Student: Which surface of the target does this binder cover?

Tutor: The target is RelE, the toxin of a bacterial addiction module. The binder, a helical minibinder of 63 residues, lies across a largely nonpolar helical face and the neighbouring strand near the target's N-terminus. All structures and binding effects discussed here are computed, and none is measured.

Student: The target's sequence is: MSLKLFRTKIFLKEYQKLSMNDQHYAKYVAYVTALLTNQPLPPEALDHPLKGNFQNYKEFHISGDLLVIYTIEENYLKLIRIGTHAQLFE

The starting binder is: MDEFDEDDQREFLEEAMRRLMEMLRRQMRRRRSRRRRRRLSRAIRTLLMALAQLARAILSRRR

Predicted starting complex, target first:
């Protein structure tokens, strides 16, 4: 019953540039695993829909500044982008 | 992308399990209070168990 995972080419490129410390990496894995297994994210992930987006894109926060943009469709969890708010929106 | 599901999931799981096991090993060696060490170790172990269950689900879908 788990979702299948897809990480876009741009996600992987951005991910490769990051240097997550242990705490951030553990949260990244925990949140992705929760989404893959249809479990809710904890409140500190600040999981919410993106404003003005028409693809049902959502974001969760690994830290106050580091976030992941994702969507769920057709039994897939699709990780779209990862990075700081400045990198993704500015 | 018709084939993205299995390779990507496998790569994610392999990296995650490897790095979480390394973190667990490091937490067992750190000079921290016994309670903090146990709490961090338990959290990592719980995540590893969840990843193992996910890995079993993926393997049962092999072609």
């Amino acid at each position: 019953m788990s979702l299948k995972l897809f990480r876009t080419k741009i996600f992987l490129k951005e991910y490769q540039k990051l240097s997550m410390n242990d705490q951030h990496y553990a949260k990244y894995v925990a949140y992705v695993t929760a989404l893959l297994t249809n479990q809710p994210l904890p409140p500190e992930a600040l999981d919410h829909p993106l404003k003005g987006n028409f693809q049902n894109y959502k974001e969760f926060h690994i830290s106050g500044d580091l976030l992941v943009i994702y969507t769920i469709e057709e039994n897939y969890l699709k990780l779209i982008r990862i990075g700081t708010h400045a990198q993704l929106f500015e | 992308m018709d084939e993205f599901d299995e390779d990507d999931q496998r790569e994610f799981l392999e990296e995650a399990m490897r790095r979480l096991m390394e973190m667990l090993r490091r937490q067992m060696r750190r000079r921290r209070s016994r309670r903090r060490r146990r709490r961090l170790s338990r959290a990592i172990r719980t995540l590893l168990m969840a990843l193992a269950q996910l890995a079993r689900a993926i393997l049962s879908r092999r072609r």

Each variant is compared with the reference, meaning the best design so far. What happens with glutamate in place of the binder's Phe4 and leucine in place of its Gln9?

Tutor: Predicted binding is about the same, so the starting design remains the reference. Position 4 makes no lasting contact with either side chain. Leu9, in the second helix, keeps glutamine's contact with target Leu5 and also reaches target Leu36, without evident benefit.

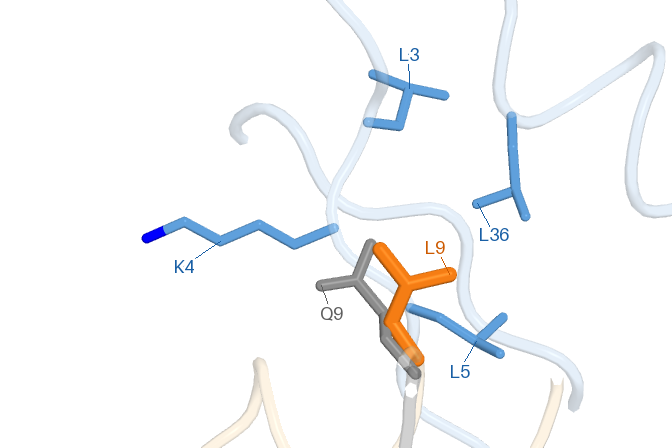
Leucine in place of Gln9, with the old side chain gray, the new one orange, and target Leu3, Lys4, Leu5 and Leu36 blue. These views use one predicted model apiece and draw its polar contacts as dashes; the text counts only contacts that most of the models share.

Student: What about leucine in place of Arg61, in the third helix?

Tutor: This is predicted to weaken binding and is not kept. Arginine donates a hydrogen bond to target Ser2, whereas leucine only grazes Ser2 and Leu3. The binder shifts, and its Leu47 loses contact with target Val29 and Ala30, although other contacts form. A polar side chain may suit this edge of the site better.

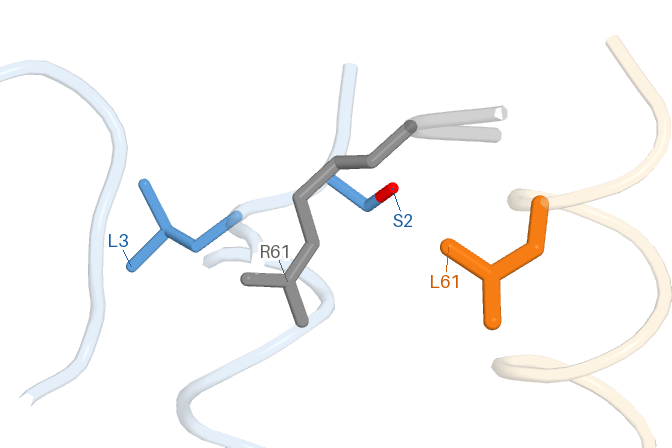
Leucine in place of Arg61 near target Ser2 and Leu3, with the old binder laid onto the new pose.

Student: And asparagine in place of Glu11, with serine in place of Ala57?

Tutor: The modelled interaction is essentially unchanged, and neither is kept. Position 11 only brushes target Arg7 either way. Ser57 adds a hydrogen bond to target Ser2, which may do little more than replace bonds to water.

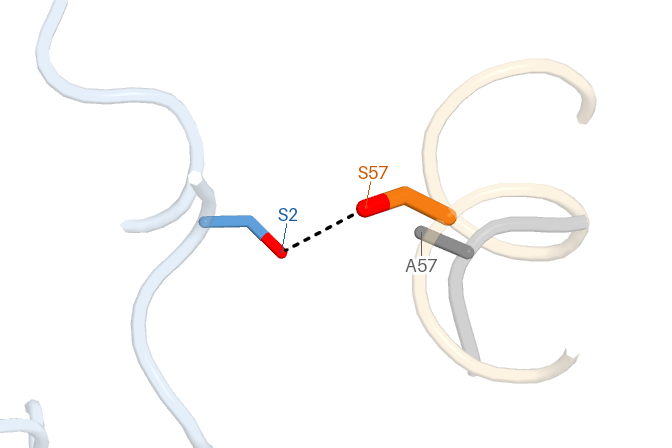
Serine in place of Ala57, beside target Ser2.

Student: How about asparagine in place of Phe12 and glutamine in place of Arg19?

Tutor: That variant is expected to be a far weaker binder and is discarded. In the reference, Phe12 nestles among target Leu5, Tyr28, Val29 and Val32, while Arg19 lies against target Tyr25. The variant cannot be placed reliably on the target. Removing an aromatic ring from that hydrophobic patch is a plausible cause, but the two substitutions are not separated.

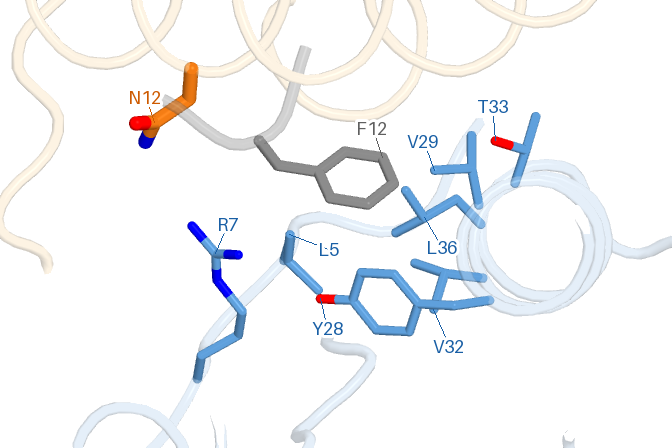
Asparagine in place of Phe12, laid onto the earlier pose, with target residues including Leu5, Tyr28, Val29 and Val32.

Student: What does serine in place of Arg34 do?

Tutor: It is predicted to strengthen binding, and this variant becomes the reference. Position 34 sits in the binder's loop between the second and third helices. Neither side chain has a steady partner on the target, so the contacts do not explain the gain.

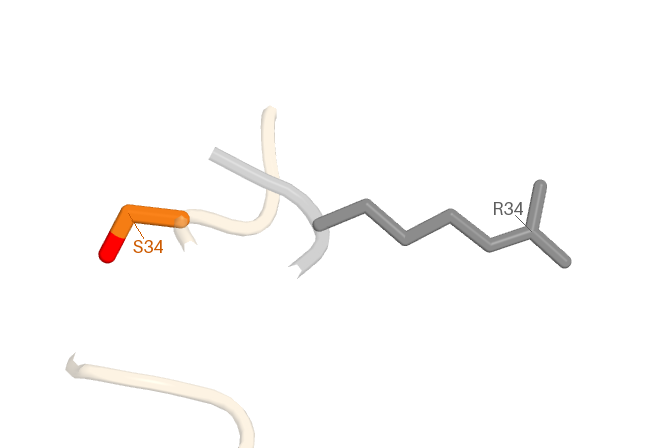
Serine in place of Arg34, with the old binder laid onto the new pose and no target residue close enough to draw.

Student: And alanine in place of Asp5, in the first helix?

Tutor: Predicted binding holds level, and the reference stays. Alanine still touches target Tyr76 but cannot make aspartate's hydrogen bond to it. New bonds may compensate: binder Asp2 engages target Lys4 and Tyr76, and binder Gln9 bonds to the backbone of target Leu5.

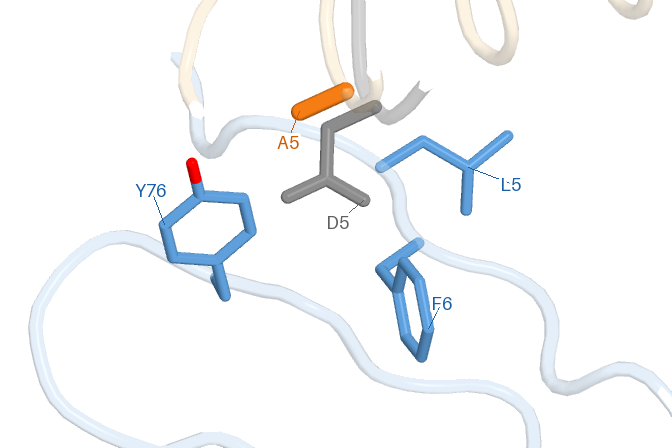
Alanine in place of Asp5, near target Leu5, Phe6 and Tyr76.

Student: What about lysine in place of Arg19, isoleucine in place of Leu20 and histidine in place of Met23?

Tutor: The modelled interface deteriorates sharply, so all are dropped. Lys19 still rests on target Tyr25, but Ile20 loses leucine's contact with target Ala26, and His23 scarcely reaches target Asp22, where methionine lies against both Asp22 and Tyr25. The new shapes probably fit this helical face less closely, though no single substitution can be blamed.

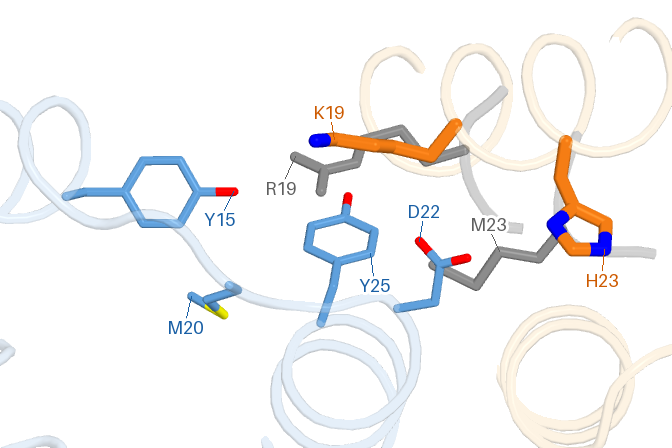
Lysine in place of Arg19 and histidine in place of Met23, with target Tyr15, Met20, Asp22 and Tyr25.

Student: Suppose leucine in place of Gln9 comes with isoleucine in place of Ala57?

Tutor: The modelled interaction gets stronger, and both enter the reference. Ala57 has no steady contact, whereas the larger isoleucine reaches target Ser2 and Thr37. Leu9 only skims target Leu5 and Leu36, loosening glutamine's contact with Leu5. Elsewhere, binder Phe12 and Glu15 engage target Arg7. Filling space at position 57 is an attractive explanation, but that substitution is not isolated.

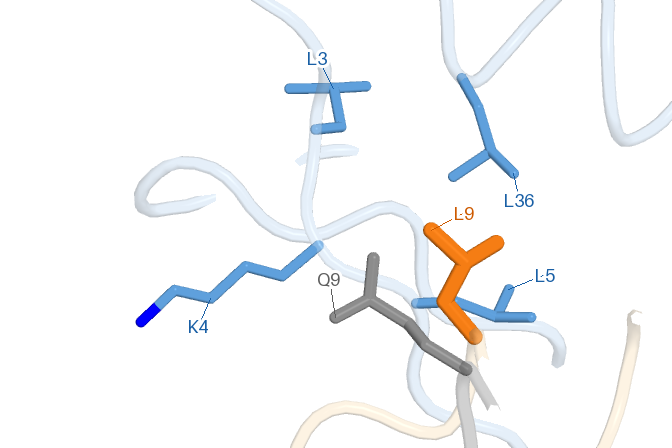
Leucine in place of Gln9, beside target Leu3, Lys4, Leu5 and Leu36.

Student: What follows from isoleucine in place of Asp5, aspartate in place of Phe12 and tyrosine in place of Met23?

Tutor: Together they are predicted to weaken binding greatly, and none is kept. In the reference, Asp5 brushes target Lys4 and Tyr76, Phe12 fills the hydrophobic patch, and Met23 meets target Asp22. The variant has no trustworthy binding arrangement. Burying a charge where the ring sits would probably be costly, although the other substitutions may contribute.

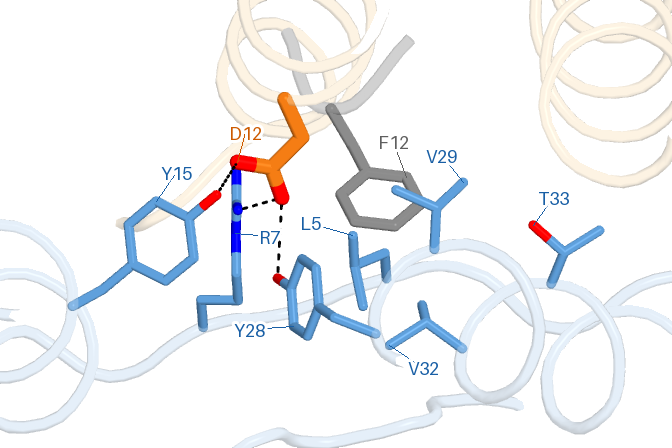
Aspartate in place of Phe12, with target residues including Leu5, Arg7, Tyr28, Val29 and Val32.

Student: And histidine in place of Glu6, with isoleucine in place of Leu54?

Tutor: There is no appreciable change in predicted binding, so the reference stands. Isoleucine rests on target Thr33 as leucine does. His6 makes a backbone hydrogen bond with target Tyr76, which glutamate hardly touches, while hydrogen bonds to target Arg7 and Tyr15 disappear elsewhere.

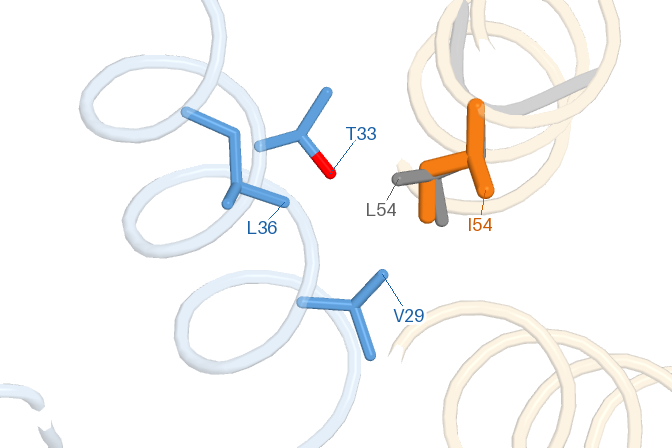
Isoleucine in place of Leu54, near target Val29, Thr33 and Leu36.

Student: What about asparagine in place of Met1, alanine in place of Asp5 and leucine in place of Gln27?

Tutor: This variant is expected to be a stronger binder and becomes the reference. None of the new residues holds a contact with the target, and of the old ones only Asp5 grazes it. Elsewhere, binder Leu40 and Ala50 gain contacts with target Asp22 and Thr33, respectively, while others lapse. Any effect seems indirect and cannot be assigned to one substitution.

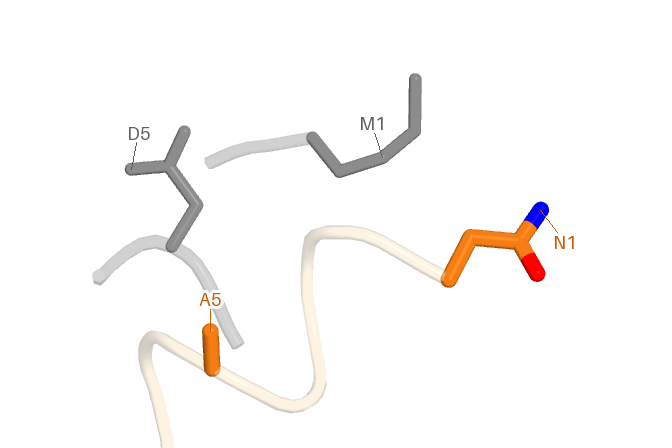
Alanine in place of Asp5 and asparagine in place of Met1, with the old binder laid onto the new pose and no target residue close enough to draw.

Student: How does glutamine in place of Arg61 fare?

Tutor: The modelled interaction is about as strong, and the reference keeps arginine. Glutamine preserves the hydrogen bond to target Ser2 but loses the one to the backbone of target Leu3. The positive charge therefore seems dispensable here.

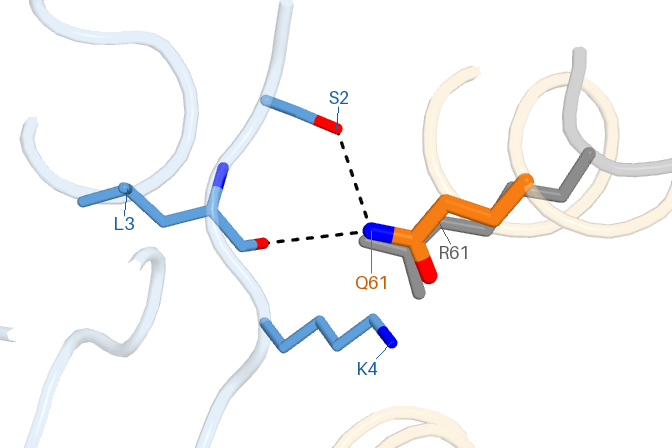
Glutamine in place of Arg61, with target Ser2, Leu3 and Lys4.

Student: And alanine in place of Asp8, with serine in place of Ala50?

Tutor: Predicted binding stays much the same, so neither is adopted. Ala8 still touches target Leu5 but loses the backbone hydrogen bond to it and the salt bridge with target Arg7. Ser50 keeps contact with target Val29 and Thr33, though not Ala30, perhaps tolerated because it is also small.

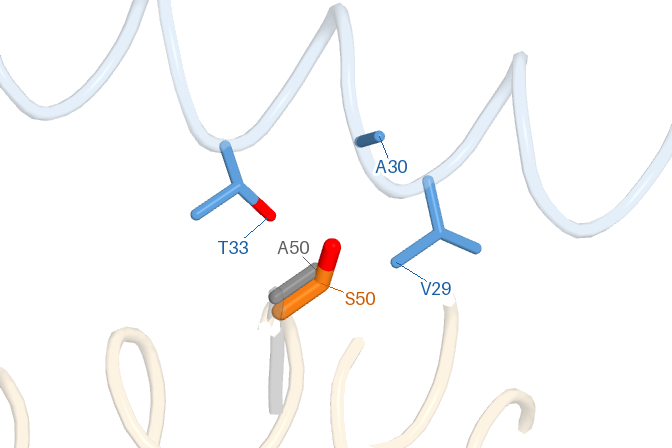
Serine in place of Ala50, facing target Val29, Ala30 and Thr33.

Student: What if serine in place of Ala50 accompanies leucine in place of Glu6?

Tutor: The modelled interface is comparable, and the reference is unchanged. Ser50 now rests only on target Thr33. Glu6 just brushes target Lys4 and Leu5, whereas Leu6 bonds through its backbone to target Tyr76, which needs no polar side chain on the binder.

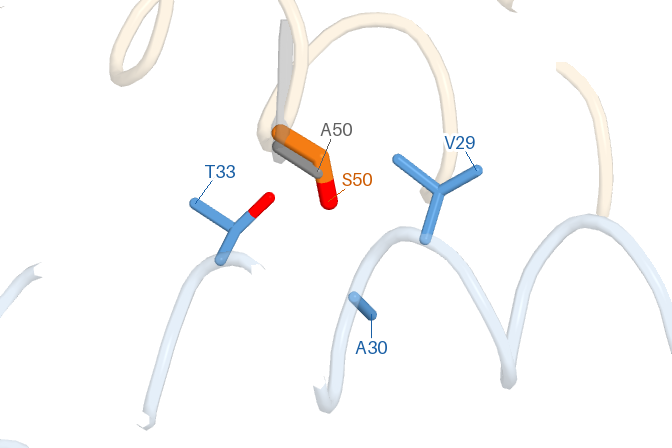
Serine in place of Ala50, shown with target Val29, Ala30 and Thr33.

Student: What about glutamate in place of Arg45, with glutamine in place of Arg61?

Tutor: This is expected to bind about equally well and is not carried forward. Position 45 has no steady target contact with either charge. Gln61 makes neither of arginine's hydrogen bonds here, suggesting that a lost bond alone does not explain the earlier result with leucine.

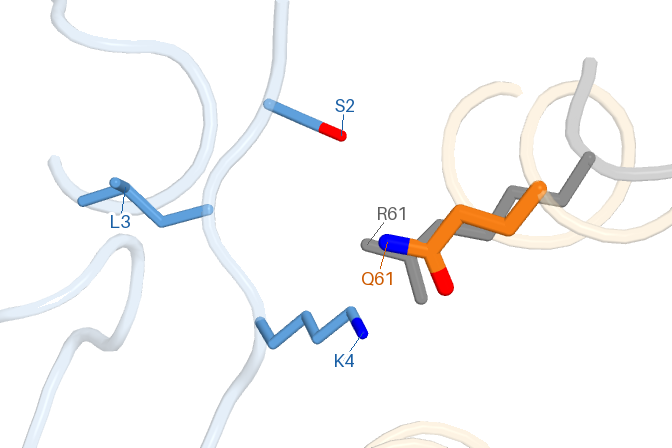
Glutamine in place of Arg61, near target Ser2, Leu3 and Lys4.

Student: And alanine in place of Asp8, with serine in place of Arg36?

Tutor: Predicted binding hardly moves, and the reference stays. Position 36 has no lasting target contact before or after. Ala8 gives up the salt bridge to target Arg7 but retains both its packing and its backbone hydrogen bond with target Leu5. Binder Glu15 gains contacts with target Tyr15, possibly offsetting the loss.

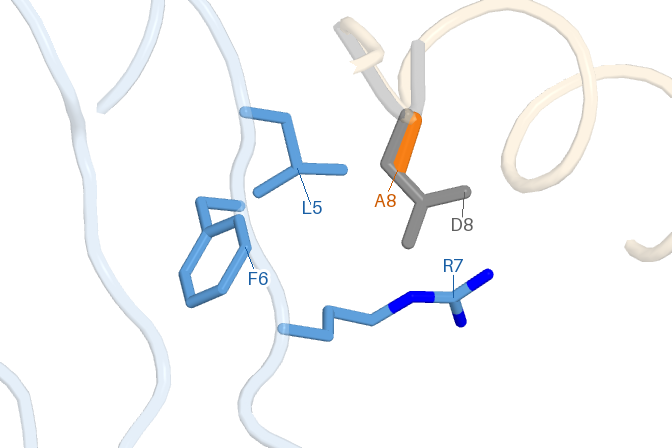
Alanine in place of Asp8, beside target Leu5, Phe6 and Arg7.

Student: How about alanine in place of Asp8 with glutamate in place of Arg42?

Tutor: Again the modelled interaction is similar, and neither is kept. Neither residue at position 42 engages the target, and Ala8 holds on to target Leu5 without the salt bridge. With three different companions, then, removing that bridge appears tolerable.

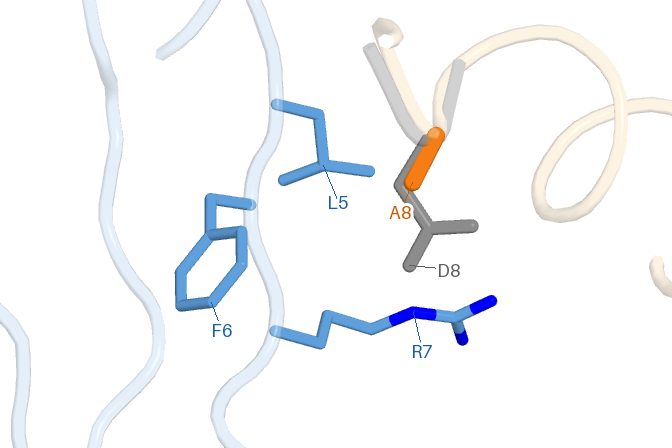
Alanine in place of Asp8, shown with target Leu5, Phe6 and Arg7.

Student: What does tyrosine in place of Leu13 do?

Tutor: It leaves predicted binding about where it is, so leucine stays. Neither side chain makes steady contact with the target. Nearby, binder Glu15 trades its salt bridge with target Arg7 for contacts with target Tyr15, and binder Ala16 settles against target Tyr25.

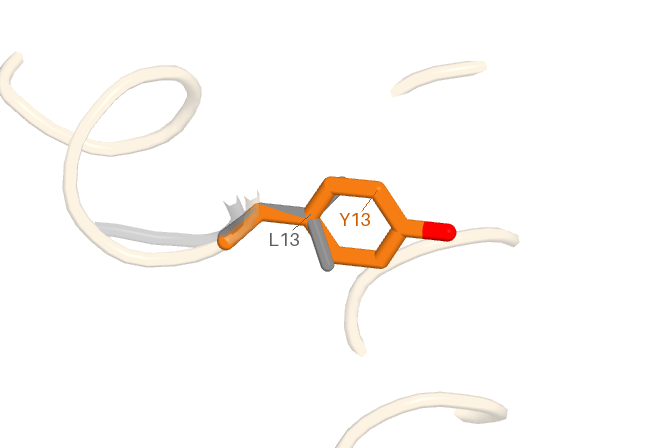
Tyrosine in place of Leu13, with no target residue close enough to draw.

Student: Which design is best overall?

Tutor: The current reference, which is expected to be a far stronger binder than the start and has a confidently modelled interface. It carries asparagine in place of Met1, alanine in place of Asp5, leucine in place of Gln9 and of Gln27, serine in place of Arg34, and isoleucine in place of Ala57.

Its sequence is: NDEFAEDDLREFLEEAMRRLMEMLRRLMRRRRSSRRRRRLSRAIRTLLMALAQLARIILSRRR

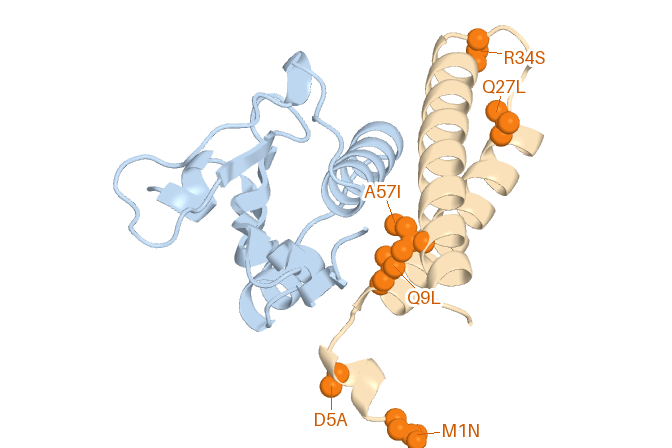
The whole final complex, with the target pale blue, the binder pale orange and the side chains that differ from the start as orange spheres.

Student: So what does this target want from a binder?

Tutor: The predictions favor a nonpolar centre. A large hydrophobic side chain, the binder's Phe12, covers target Leu5, Tyr28, Val29 and Val32. Small residues at binder positions 16 and 50 and aliphatic ones at 47 and 54 lie along the target helix, and Ile57 extends the packing to target Ser2 and Thr37.

Around that centre, binder Arg19 and Arg26 form salt bridges with target Asp22, with binder Met23 packed alongside. Binder Asp8 and Glu15 pair with target Arg7, although either bridge seems expendable. At binder position 61, polar arginine or glutamine serves.

The predictions argue against leucine at 61 and against changing 19, 20 and 23 together to lysine, isoleucine and histidine. They also disfavor small polar or charged residues at 12, though that evidence comes from combined substitutions. Positions outside the interface deserve attention too, since some predicted gains arise there with no direct contact to explain them.